# Reshaping a Three-Helix Minibinder Against a DUF2653 Family Protein

The target is a DUF2653 family protein from Bacillales, and the sequence shown may be one domain of it.

Target sequence: MAIICEDDIINAICLSQAYHNNVALEQVEVELGYDEEQYSAEVFLPGKSIMLDAGDMVGALRMWVKEQMHMDPFASRIQLQFNENDGIYATVES

Starting binder, 84 residues: QAASRFERKLEELVAGADLDEEDEKIAAEIKKQLEAYKAFLRFLAASGSSTAADARIKIFMILYLQNLLRKLRRRLRKKAKEKQ

Modelled complex:
């Protein structure tokens, strides 16, 4: 089992969104959210913002798992988690 | 251009803020890493090529700068909240 910390979830979303929107990586900002029911990410791009749901976030994490962790993104179980000490993180199990 | 965006973000974060010793260390590290990023960009421009390894280094430098800025922002937000 591997852990993806909050900063790396944000980084994964930044990379995914920079790619899909054809913007420079440094122009992407992300704020994560959790309201005890749903995970979300607000993505700030030049001139607009987008809200991602948990499914969108896991999609960005699959890309991260493949490219940065060198694991099979579809043979891995990726789950978003929350605790008060670490905030939002993800677990990756093969 | 990308480097100037990071410079503006740092200036905006520290404007009027009461920085403690740890905040100053983080700000200094941001400035150090920004100069390294600029130097790397000049190297890539001079060499006329960009390998997969070079692209990966560039991404790492950007992500590290963003992590440092988030760390400083979180610290300054927490202190502002405590003064209310």
């Amino acid at each position: 089992m591997a852990i993806i910390c909050e900063d790396d979830i944000i980084n994964a979303i930044c990379l995914s969104q920079a790619y899909h929107n054809n913007v420079a990586l440094e122009q992407v900002e992300v704020e994560l959210g959790y309201d005890e029911e749903q995970y979300s990410a607000e993505v700030f791009l030049p001139g607009k913002s987008i809200m991602l749901d948990a499914g969108d976030m896991v999609g960005a994490l699959r890309m991260w798992v493949k490219e940065q962790m060198h694991m099979d993104p579809f043979a891995s179980r990726i789950q978003l988690q929350f605790n008060e000490n670490d905030g939002i993180y993800a677990t990756v199990e093969s | 251009q990308a480097a100037s965006r990071f410079e503006r973000k740092l200036e905006e974060l520290v404007a009027g803020a009461d920085l403690d010793e740890e905040d100053e260390k983080i700000a200094a590290e941001i400035k150090k890493q920004l100069e390294a990023y600029k130097a790397f960009l000049r190297f890539l421009a001079a060499s006329g090529s960009s390998t997969a390894a070079d692209a990966r280094i560039k991404i790492f430098m950007i992500l590290y700068l963003q992590n440092l800025l988030r760390k400083l922002r979180r610290r300054l937000r927490k202190k502002a909240k405590e003064k209310q």

Nothing here was measured in a laboratory: the structures are computed, and each effect is called from a structure prediction model's own score for the interface.

## Round 1: methionine for Leu63, leucine for Asn67

The starting design is the first parent, the design that each round's edits are made on and compared with. This round puts methionine in place of Leu63 and leucine in place of Asn67, both on the binder's helix 3. The predicted effect is negative, and the parent stays. In the parent, Leu63 rests against the target's Asn11 and Leu25, while Asn67 lies against the target's Asp7 and hydrogen-bonds to its Asn11. Neither new side chain is placed with confidence. Leucine cannot replace the hydrogen bond of Asn67, which may be part of the cost, but the pair does not show which edit matters more.

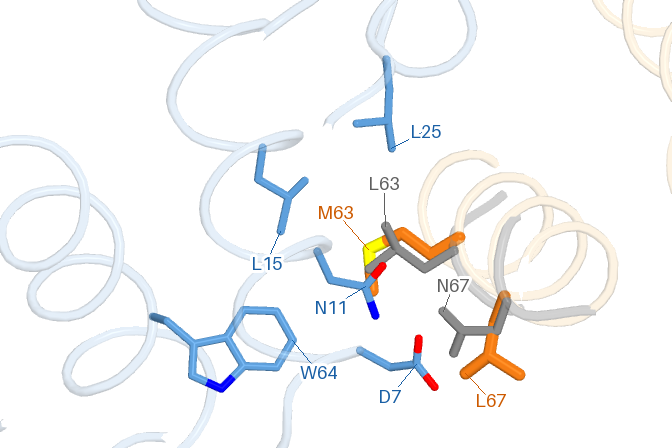
Methionine in place of Leu63 and leucine in place of Asn67, with old side chains gray, new ones orange and the target's residues, including Asp7, Asn11 and Leu25, blue. Throughout, dashed lines are the polar contacts of just the one model drawn; the text goes by what most predictions agree on, which may be fewer bonds.

## Round 2: leucine for Arg56

Here leucine takes the place of Arg56, near the start of helix 3. The predicted effect is close to nil, so the parent is unchanged. Arg56 only grazes the target's His70, and Leu56 has no lasting contact at all. Elsewhere the binder's Arg5 now lies against the target's Glu26 and forms a salt bridge with it, and the binder's Lys9 hydrogen-bonds to the backbone of Glu26. Those gains bring no predicted improvement. Since Arg56 had so little contact to lose, a neutral result is unsurprising.

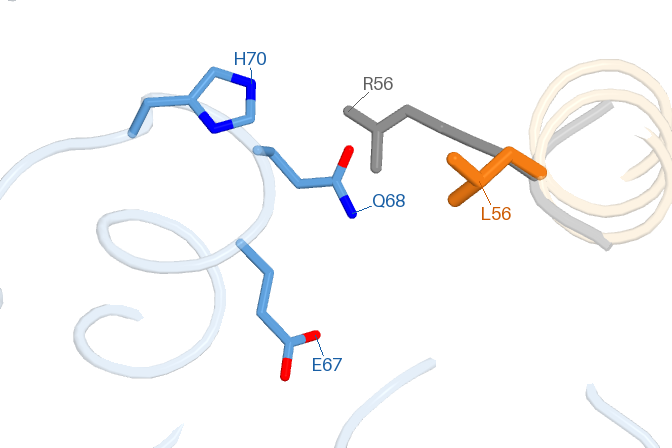
Leucine in place of Arg56, shown with the target's Glu67, Gln68 and His70.

## Round 3: glutamine for Ile62, histidine for Arg70

Two helix 3 residues change together: glutamine in place of Ile62 and histidine in place of Arg70. The predicted effect is strongly negative, and neither edit is kept. Ile62 sits against the target's Leu25 and Glu26. Arg70 does several jobs at once, with a salt bridge to the target's Asp7, contact with its Ile10 and a hydrogen bond to its Asn11. Both replacements lose a confident position. Histidine is smaller than arginine and carries a full positive charge less reliably, so it is probably a poor stand-in beside Asp7. How much of the loss belongs to Gln62 cannot be read from this round.

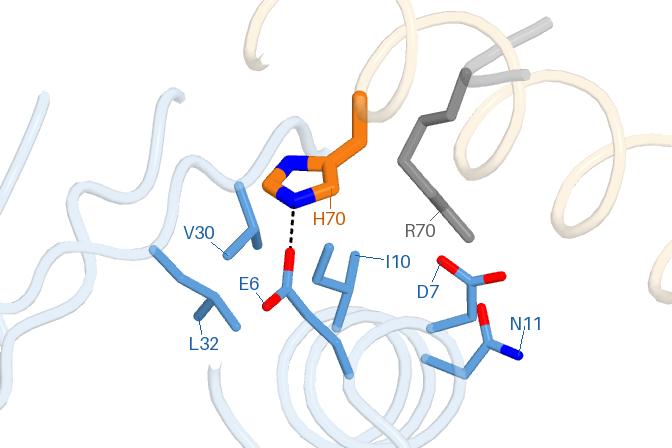
Histidine in place of Arg70, shown with target residues including Asp7, Ile10 and Asn11.

## Round 4: alanine for Arg70

Alanine in place of Arg70 is now the only change. Its predicted effect is again strongly negative, and the parent keeps its arginine. The salt bridge to the target's Asp7, the contact with Ile10 and the hydrogen bond to Asn11 all disappear, and Ala70 has no confident placement. Alanine has neither the charge nor the length of arginine, which likely accounts for much of the drop. With no second edit to share the blame, this round ties a large predicted loss to position 70 itself.

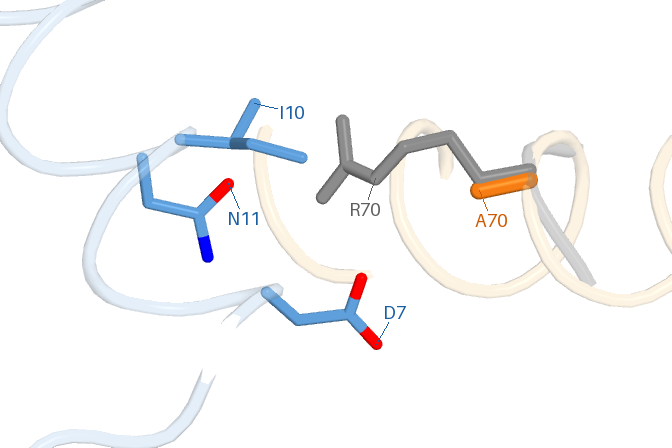
Alanine in place of Arg70, laid onto the earlier design's pose, with the target's Asp7, Ile10 and Asn11.

## Round 5: histidine for Leu63

Histidine replaces Leu63, one of the two positions edited in the first round. The model calls the effect strongly negative, and the edit is dropped. Leu63 lies against the target's Asn11 and Leu25, and His63 finds no confident position there. A likely reason is polarity: histidine is a much poorer partner for the side chain of the target's Leu25 than leucine is. Because this edit stands alone, the predicted loss can be assigned to position 63.

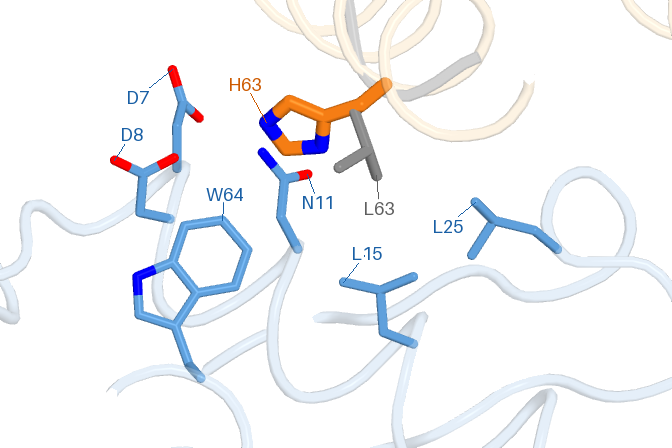
Histidine in place of Leu63, laid onto the earlier design's pose, with target residues including Asn11, Leu15, Leu25 and Trp64.

## Round 6: leucine for Phe6

On helix 1, leucine comes in place of Phe6. The predicted effect is strongly positive, and the design carrying Leu6 becomes the parent. Both side chains lie against the target's Glu26, so the direct contact looks much the same on paper. Around it, Arg5 gains contact and a salt bridge with Glu26, and Lys9 gains a hydrogen bond to the backbone of Glu26, while Ile62 gives up its contact with that residue. The same gains at Arg5 and Lys9 accompanied the neutral edit at Arg56, so they cannot by themselves explain a large improvement. Leucine's smaller, non-aromatic side chain may simply fit better here, but the contacts do not settle it.

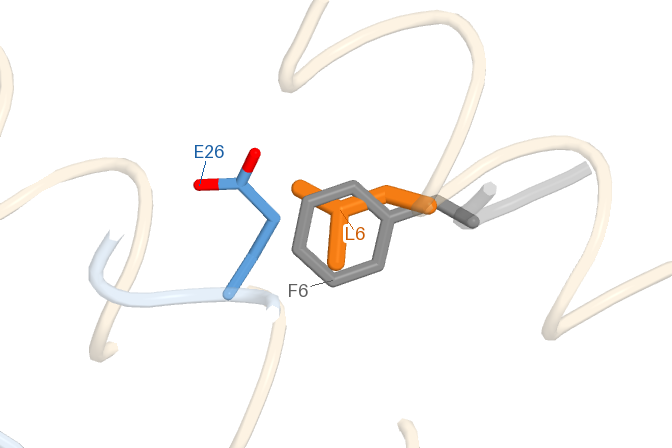
Leucine in place of Phe6, shown with the target's Glu26.

## Round 7: lysine for Gln66

Lysine in place of Gln66 changes the middle of helix 3. The predicted effect is positive, and Lys66 joins Leu6 in the new parent. Gln66 merely brushes the target's Leu25, Glu26 and Val28. Lys66 hydrogen-bonds to the backbone of Leu25 and Val28, lies against Leu25 and forms a salt bridge with the target's Glu29. Nearby, Lys9 gains contact with Glu29, Tyr37 a hydrogen bond to Glu26, and Ile59 contact with the target's Leu15. In exchange, Arg5 loses its salt bridge with Glu26 and Lys9 its hydrogen bond to that residue's backbone. The likeliest reason for the gain is charge: lysine is positive where glutamine is neutral, and this part of the target is acidic.

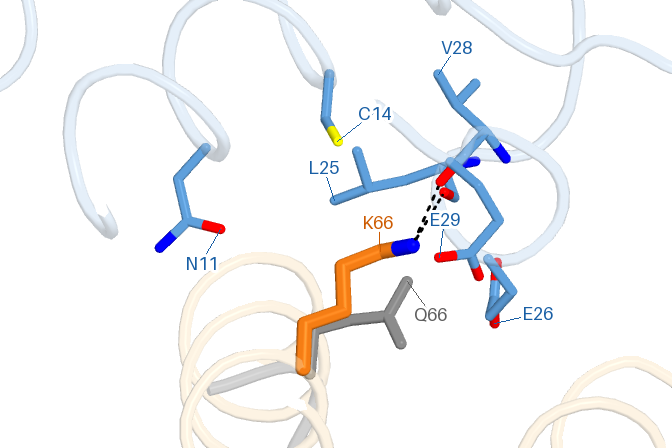
Lysine in place of Gln66, shown with target residues including Leu25, Glu26, Val28 and Glu29.

## Round 8: glutamate for Ile62, threonine for Arg70

Glutamate replaces Ile62 and threonine replaces Arg70, so two positions from the third round change again. Together they have a strongly negative predicted effect, and the parent is retained. Ile62's contacts with the target's Leu25 and Glu26 are lost, as are Arg70's salt bridge to Asp7, contact with Ile10 and hydrogen bond to Asn11. Neither new residue is confidently placed. Glutamate would bring a negative charge towards the target's Glu26, and threonine has no charge to offer Asp7; both probably hurt. Alanine at position 70 was costly alone, so the share due to position 62 remains open.

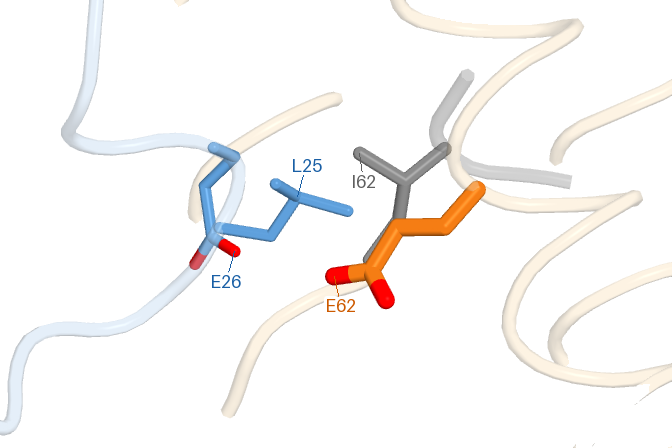
Glutamate in place of Ile62, shown with the target's Leu25 and Glu26.

## Round 9: serine for Gln1, valine for Arg5

At the start of the binder, serine goes in place of Gln1 and valine in place of Arg5. The predicted effect is positive, and both edits are carried forward. Position 1 has no lasting contact with the target before or after. Arg5 lies against the target's Gln27, whereas Val5 reaches both Glu26 and Gln27. Lys66 also gains, adding contact with Glu26 and a hydrogen bond to its backbone. The changes in contact point towards position 5, perhaps because a compact side chain suits this spot, but serine's contribution was never separated.

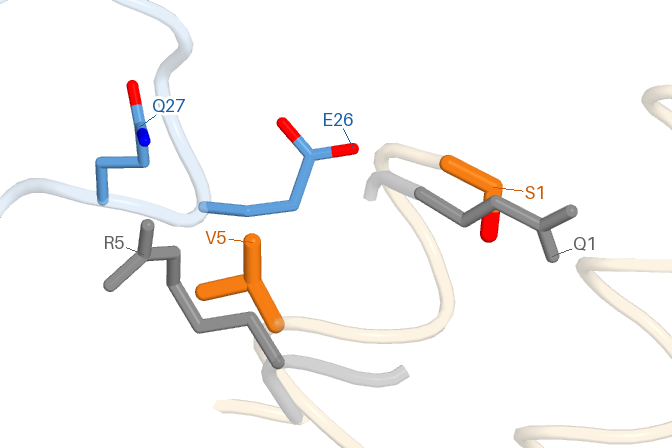
Valine in place of Arg5 and serine in place of Gln1, shown with the target's Glu26 and Gln27.

## Round 10: aspartate for Ala15, glutamate for Leu41

This round places aspartate in place of Ala15, in a loop, and glutamate in place of Leu41, on helix 2. It leaves the prediction about where it was, and the parent does not change. Neither position has lasting contact with the target in either version. Some contacts shift at a distance: Asn67 gains one with the target's Asp7, while Lys9 loses contact with Glu29, Tyr37 its hydrogen bond to Glu26, and Ile59 its contact with Leu15. Those losses do not register as a predicted penalty, and the contacts do not say why.

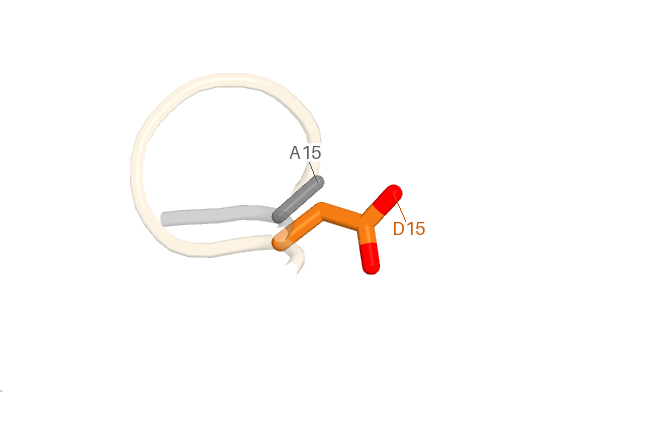
Aspartate in place of Ala15, with no target residue close enough to be drawn.

## Round 11: lysine for Arg70

Lysine in place of Arg70 keeps the positive charge. The predicted effect is nonetheless negative, and arginine stays in the parent. Lys70 still lies against the target's Ile10 and hydrogen-bonds to its Asn11, and it adds contact with Asp7 and a hydrogen bond to that residue's backbone. What goes missing is the salt bridge to Asp7, along with Lys66's hydrogen bond to the backbone of Glu26. The lost salt bridge is a plausible cause. The drop is smaller than with alanine, which fits a side chain that preserves part of arginine's role.

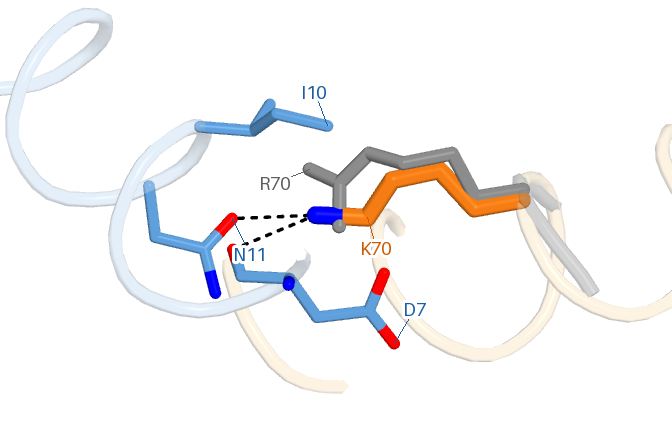
Lysine in place of Arg70, shown with the target's Asp7, Ile10 and Asn11.

## Round 12: tyrosine for Ala2

Near the start of helix 1, tyrosine comes in place of Ala2. The model scores the effect as negative, and the parent keeps alanine. Ala2 has only slight contact with the target's Glu26, while Tyr2 lies firmly against it, and Lys58 gains a salt bridge with the same residue. Yet Val5 loses its contacts with Glu26 and Gln27, and Leu6 loses its own with Glu26. Tyrosine is far bulkier than alanine, so it may be crowding out these neighbors. More contact at one position can mean less around it.

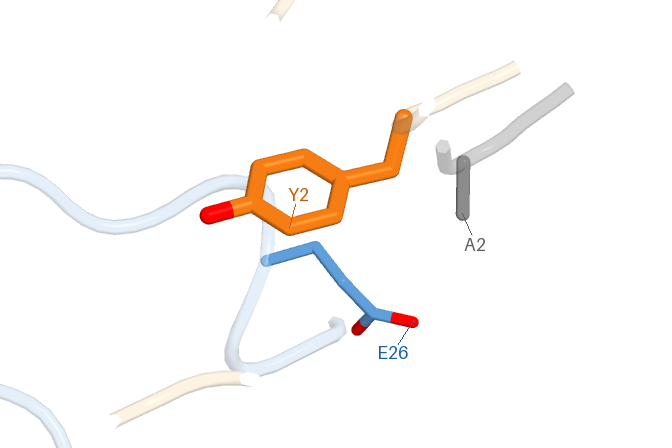
Tyrosine in place of Ala2, with the old binder laid onto the new pose and the target's Glu26 shown.

## Round 13: histidine for Lys71

Histidine in place of Lys71, on helix 3, has a predicted effect of essentially zero. The parent carries on as before. Neither side chain makes lasting contact with the target, although position 71 is next to the critical Arg70 in sequence. With no interaction to gain or lose, a neutral call is what one would expect.

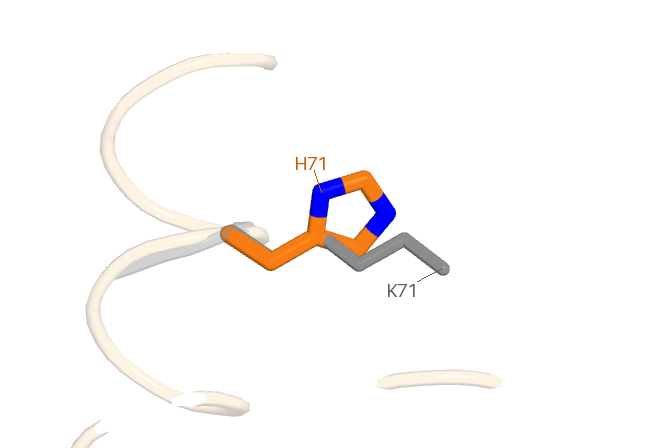
Histidine in place of Lys71, with no target residue close enough to be drawn.

## Round 14: alanine for Ser50, isoleucine for Leu76

Alanine replaces Ser50 in a loop, and isoleucine replaces Leu76 on helix 3. No real change is predicted, and the parent stands. Both positions lack lasting contact with the target before and after. The edits are also mild, since serine and alanine are both small, and leucine and isoleucine are hydrophobic residues of the same size.

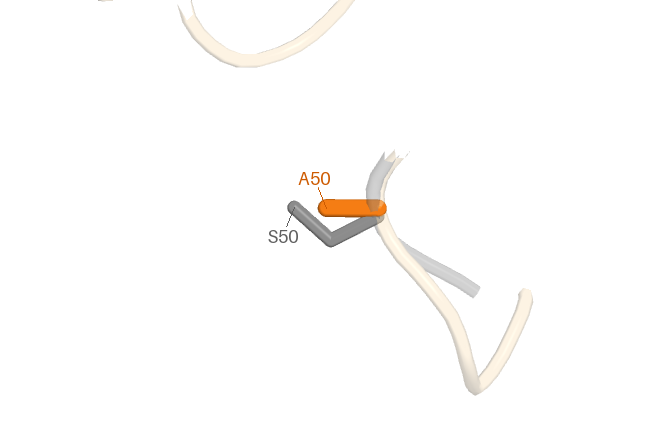
Alanine in place of Ser50, with no target residue close enough to be drawn.

## Round 15: threonine for Ile59

Threonine in place of Ile59 alters a helix 3 residue that does meet the target. Even so, the predicted effect is neutral, and isoleucine remains. Ile59 lies against the target's Leu15 and Leu25, and Thr59 only skims them. Threonine is smaller and more polar, so weaker contact with two leucines makes sense. That the prediction hardly moves suggests this contact contributes little in the present design.

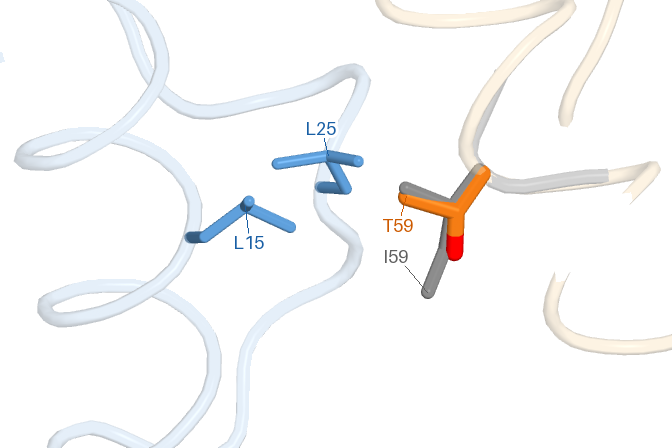
Threonine in place of Ile59, shown with the target's Leu15 and Leu25.

## Round 16: glutamine for Glu7

Glutamine in place of Glu7 removes a negative charge from helix 1. The prediction stays level, and the edit is not adopted. Position 7 has no lasting contact with the target in either form, so the lost charge has no direct partner there to affect.

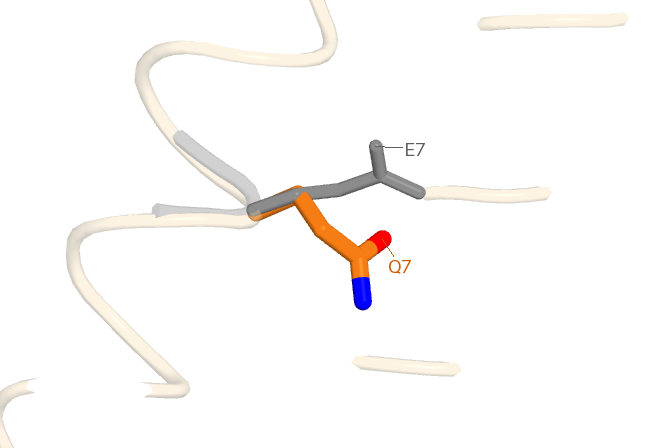
Glutamine in place of Glu7, with no target residue close enough to be drawn.

## Round 17: valine for Leu44

On helix 2, valine takes the place of Leu44. The predicted effect is negligible, and the parent is kept. Neither residue has lasting contact with the target. Lys66 loses its contact with the target's Glu26, but this does not translate into a predicted loss.

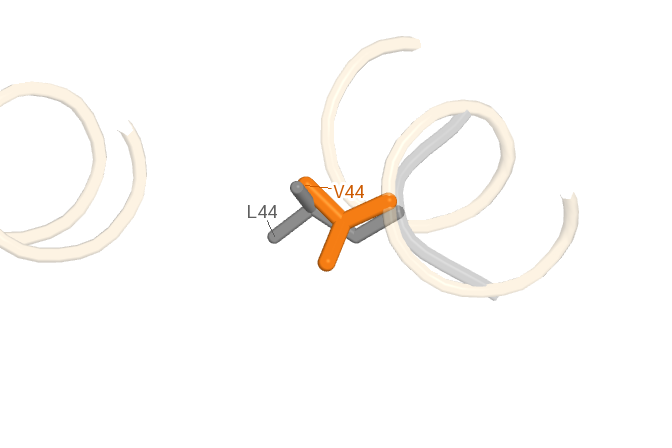
Valine in place of Leu44, with no target residue close enough to be drawn.

## Round 18: lysine for Glu12, glutamine for Asp54

Lysine goes in place of Glu12 on helix 1, and glutamine in place of Asp54 on helix 3. The predicted effect is flat, and neither edit enters the parent. Both positions are without lasting contact before and after. Asn67 gains contact with the target's Asp7, again with no visible benefit.

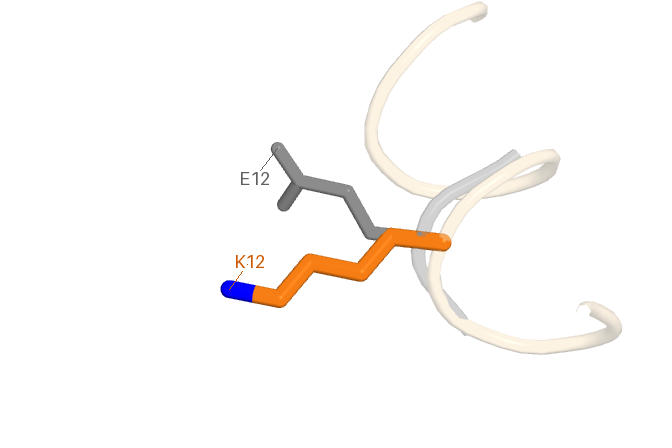
Lysine in place of Glu12, with no target residue close enough to be drawn.

## The final design

The best design is the parent from round 9, which carries Ser1, Val5, Leu6 and Lys66. Its predicted improvement over the starting design is large.

Final binder: SAASVLERKLEELVAGADLDEEDEKIAAEIKKQLEAYKAFLRFLAASGSSTAADARIKIFMILYLKNLLRKLRRRLRKKAKEKQ

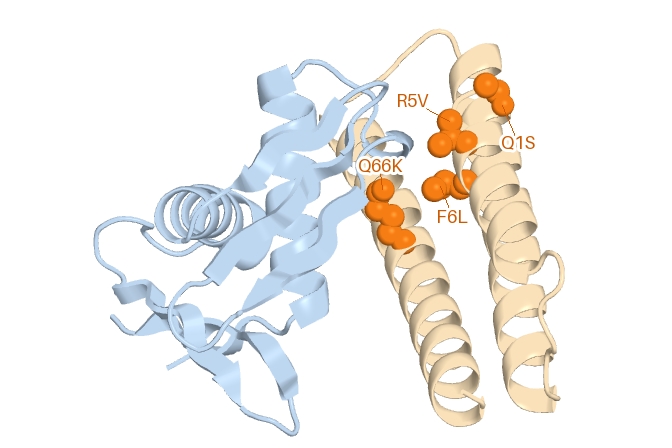
The whole final complex, with the target pale blue, the binder pale orange and the side chains that differ from the start shown as orange spheres.

## What this target wants from a binder

The predictions favor a binder whose helix 3 carries most of the interface, with helix 1 covering the target's Glu26 and Gln27. Position 70 gives the clearest lesson: it wants arginine, beside the target's Asp7, Ile10 and Asn11. Alanine is far worse there and lysine moderately worse; histidine and threonine also appeared in strongly negative pairs.

Position 63 wants leucine against the target's Leu25 and Asn11. Histidine fails alone, and methionine fell in a losing pair. Keeping Ile62 hydrophobic and Asn67 able to hydrogen-bond is sensible, though less certain, because neither was changed alone.

Position 66 favors a long, positive lysine, near the backbone of Leu25, Glu26 and Val28. On helix 1, position 6 favors leucine over phenylalanine, and position 5 appears to favor valine over arginine, with the caveat that serine arrived at position 1 in the same round. Position 2 is better small than filled with tyrosine.

Lys9, Arg74 and Arg77 form predicted salt bridges with the target's acidic Glu29, Glu6, Asp7 and Glu31. They were never varied, so keeping them is prudent rather than proven. Position 59 tolerates threonine, and the edits at positions without lasting contact were neutral when judged apart from contact-making ones.

What to avoid, then, is removing arginine from position 70, putting a polar ring at position 63, or crowding the start of helix 1 with a bulky aromatic residue. Nor should contacts simply be counted: several rounds gained or lost them with no predicted change.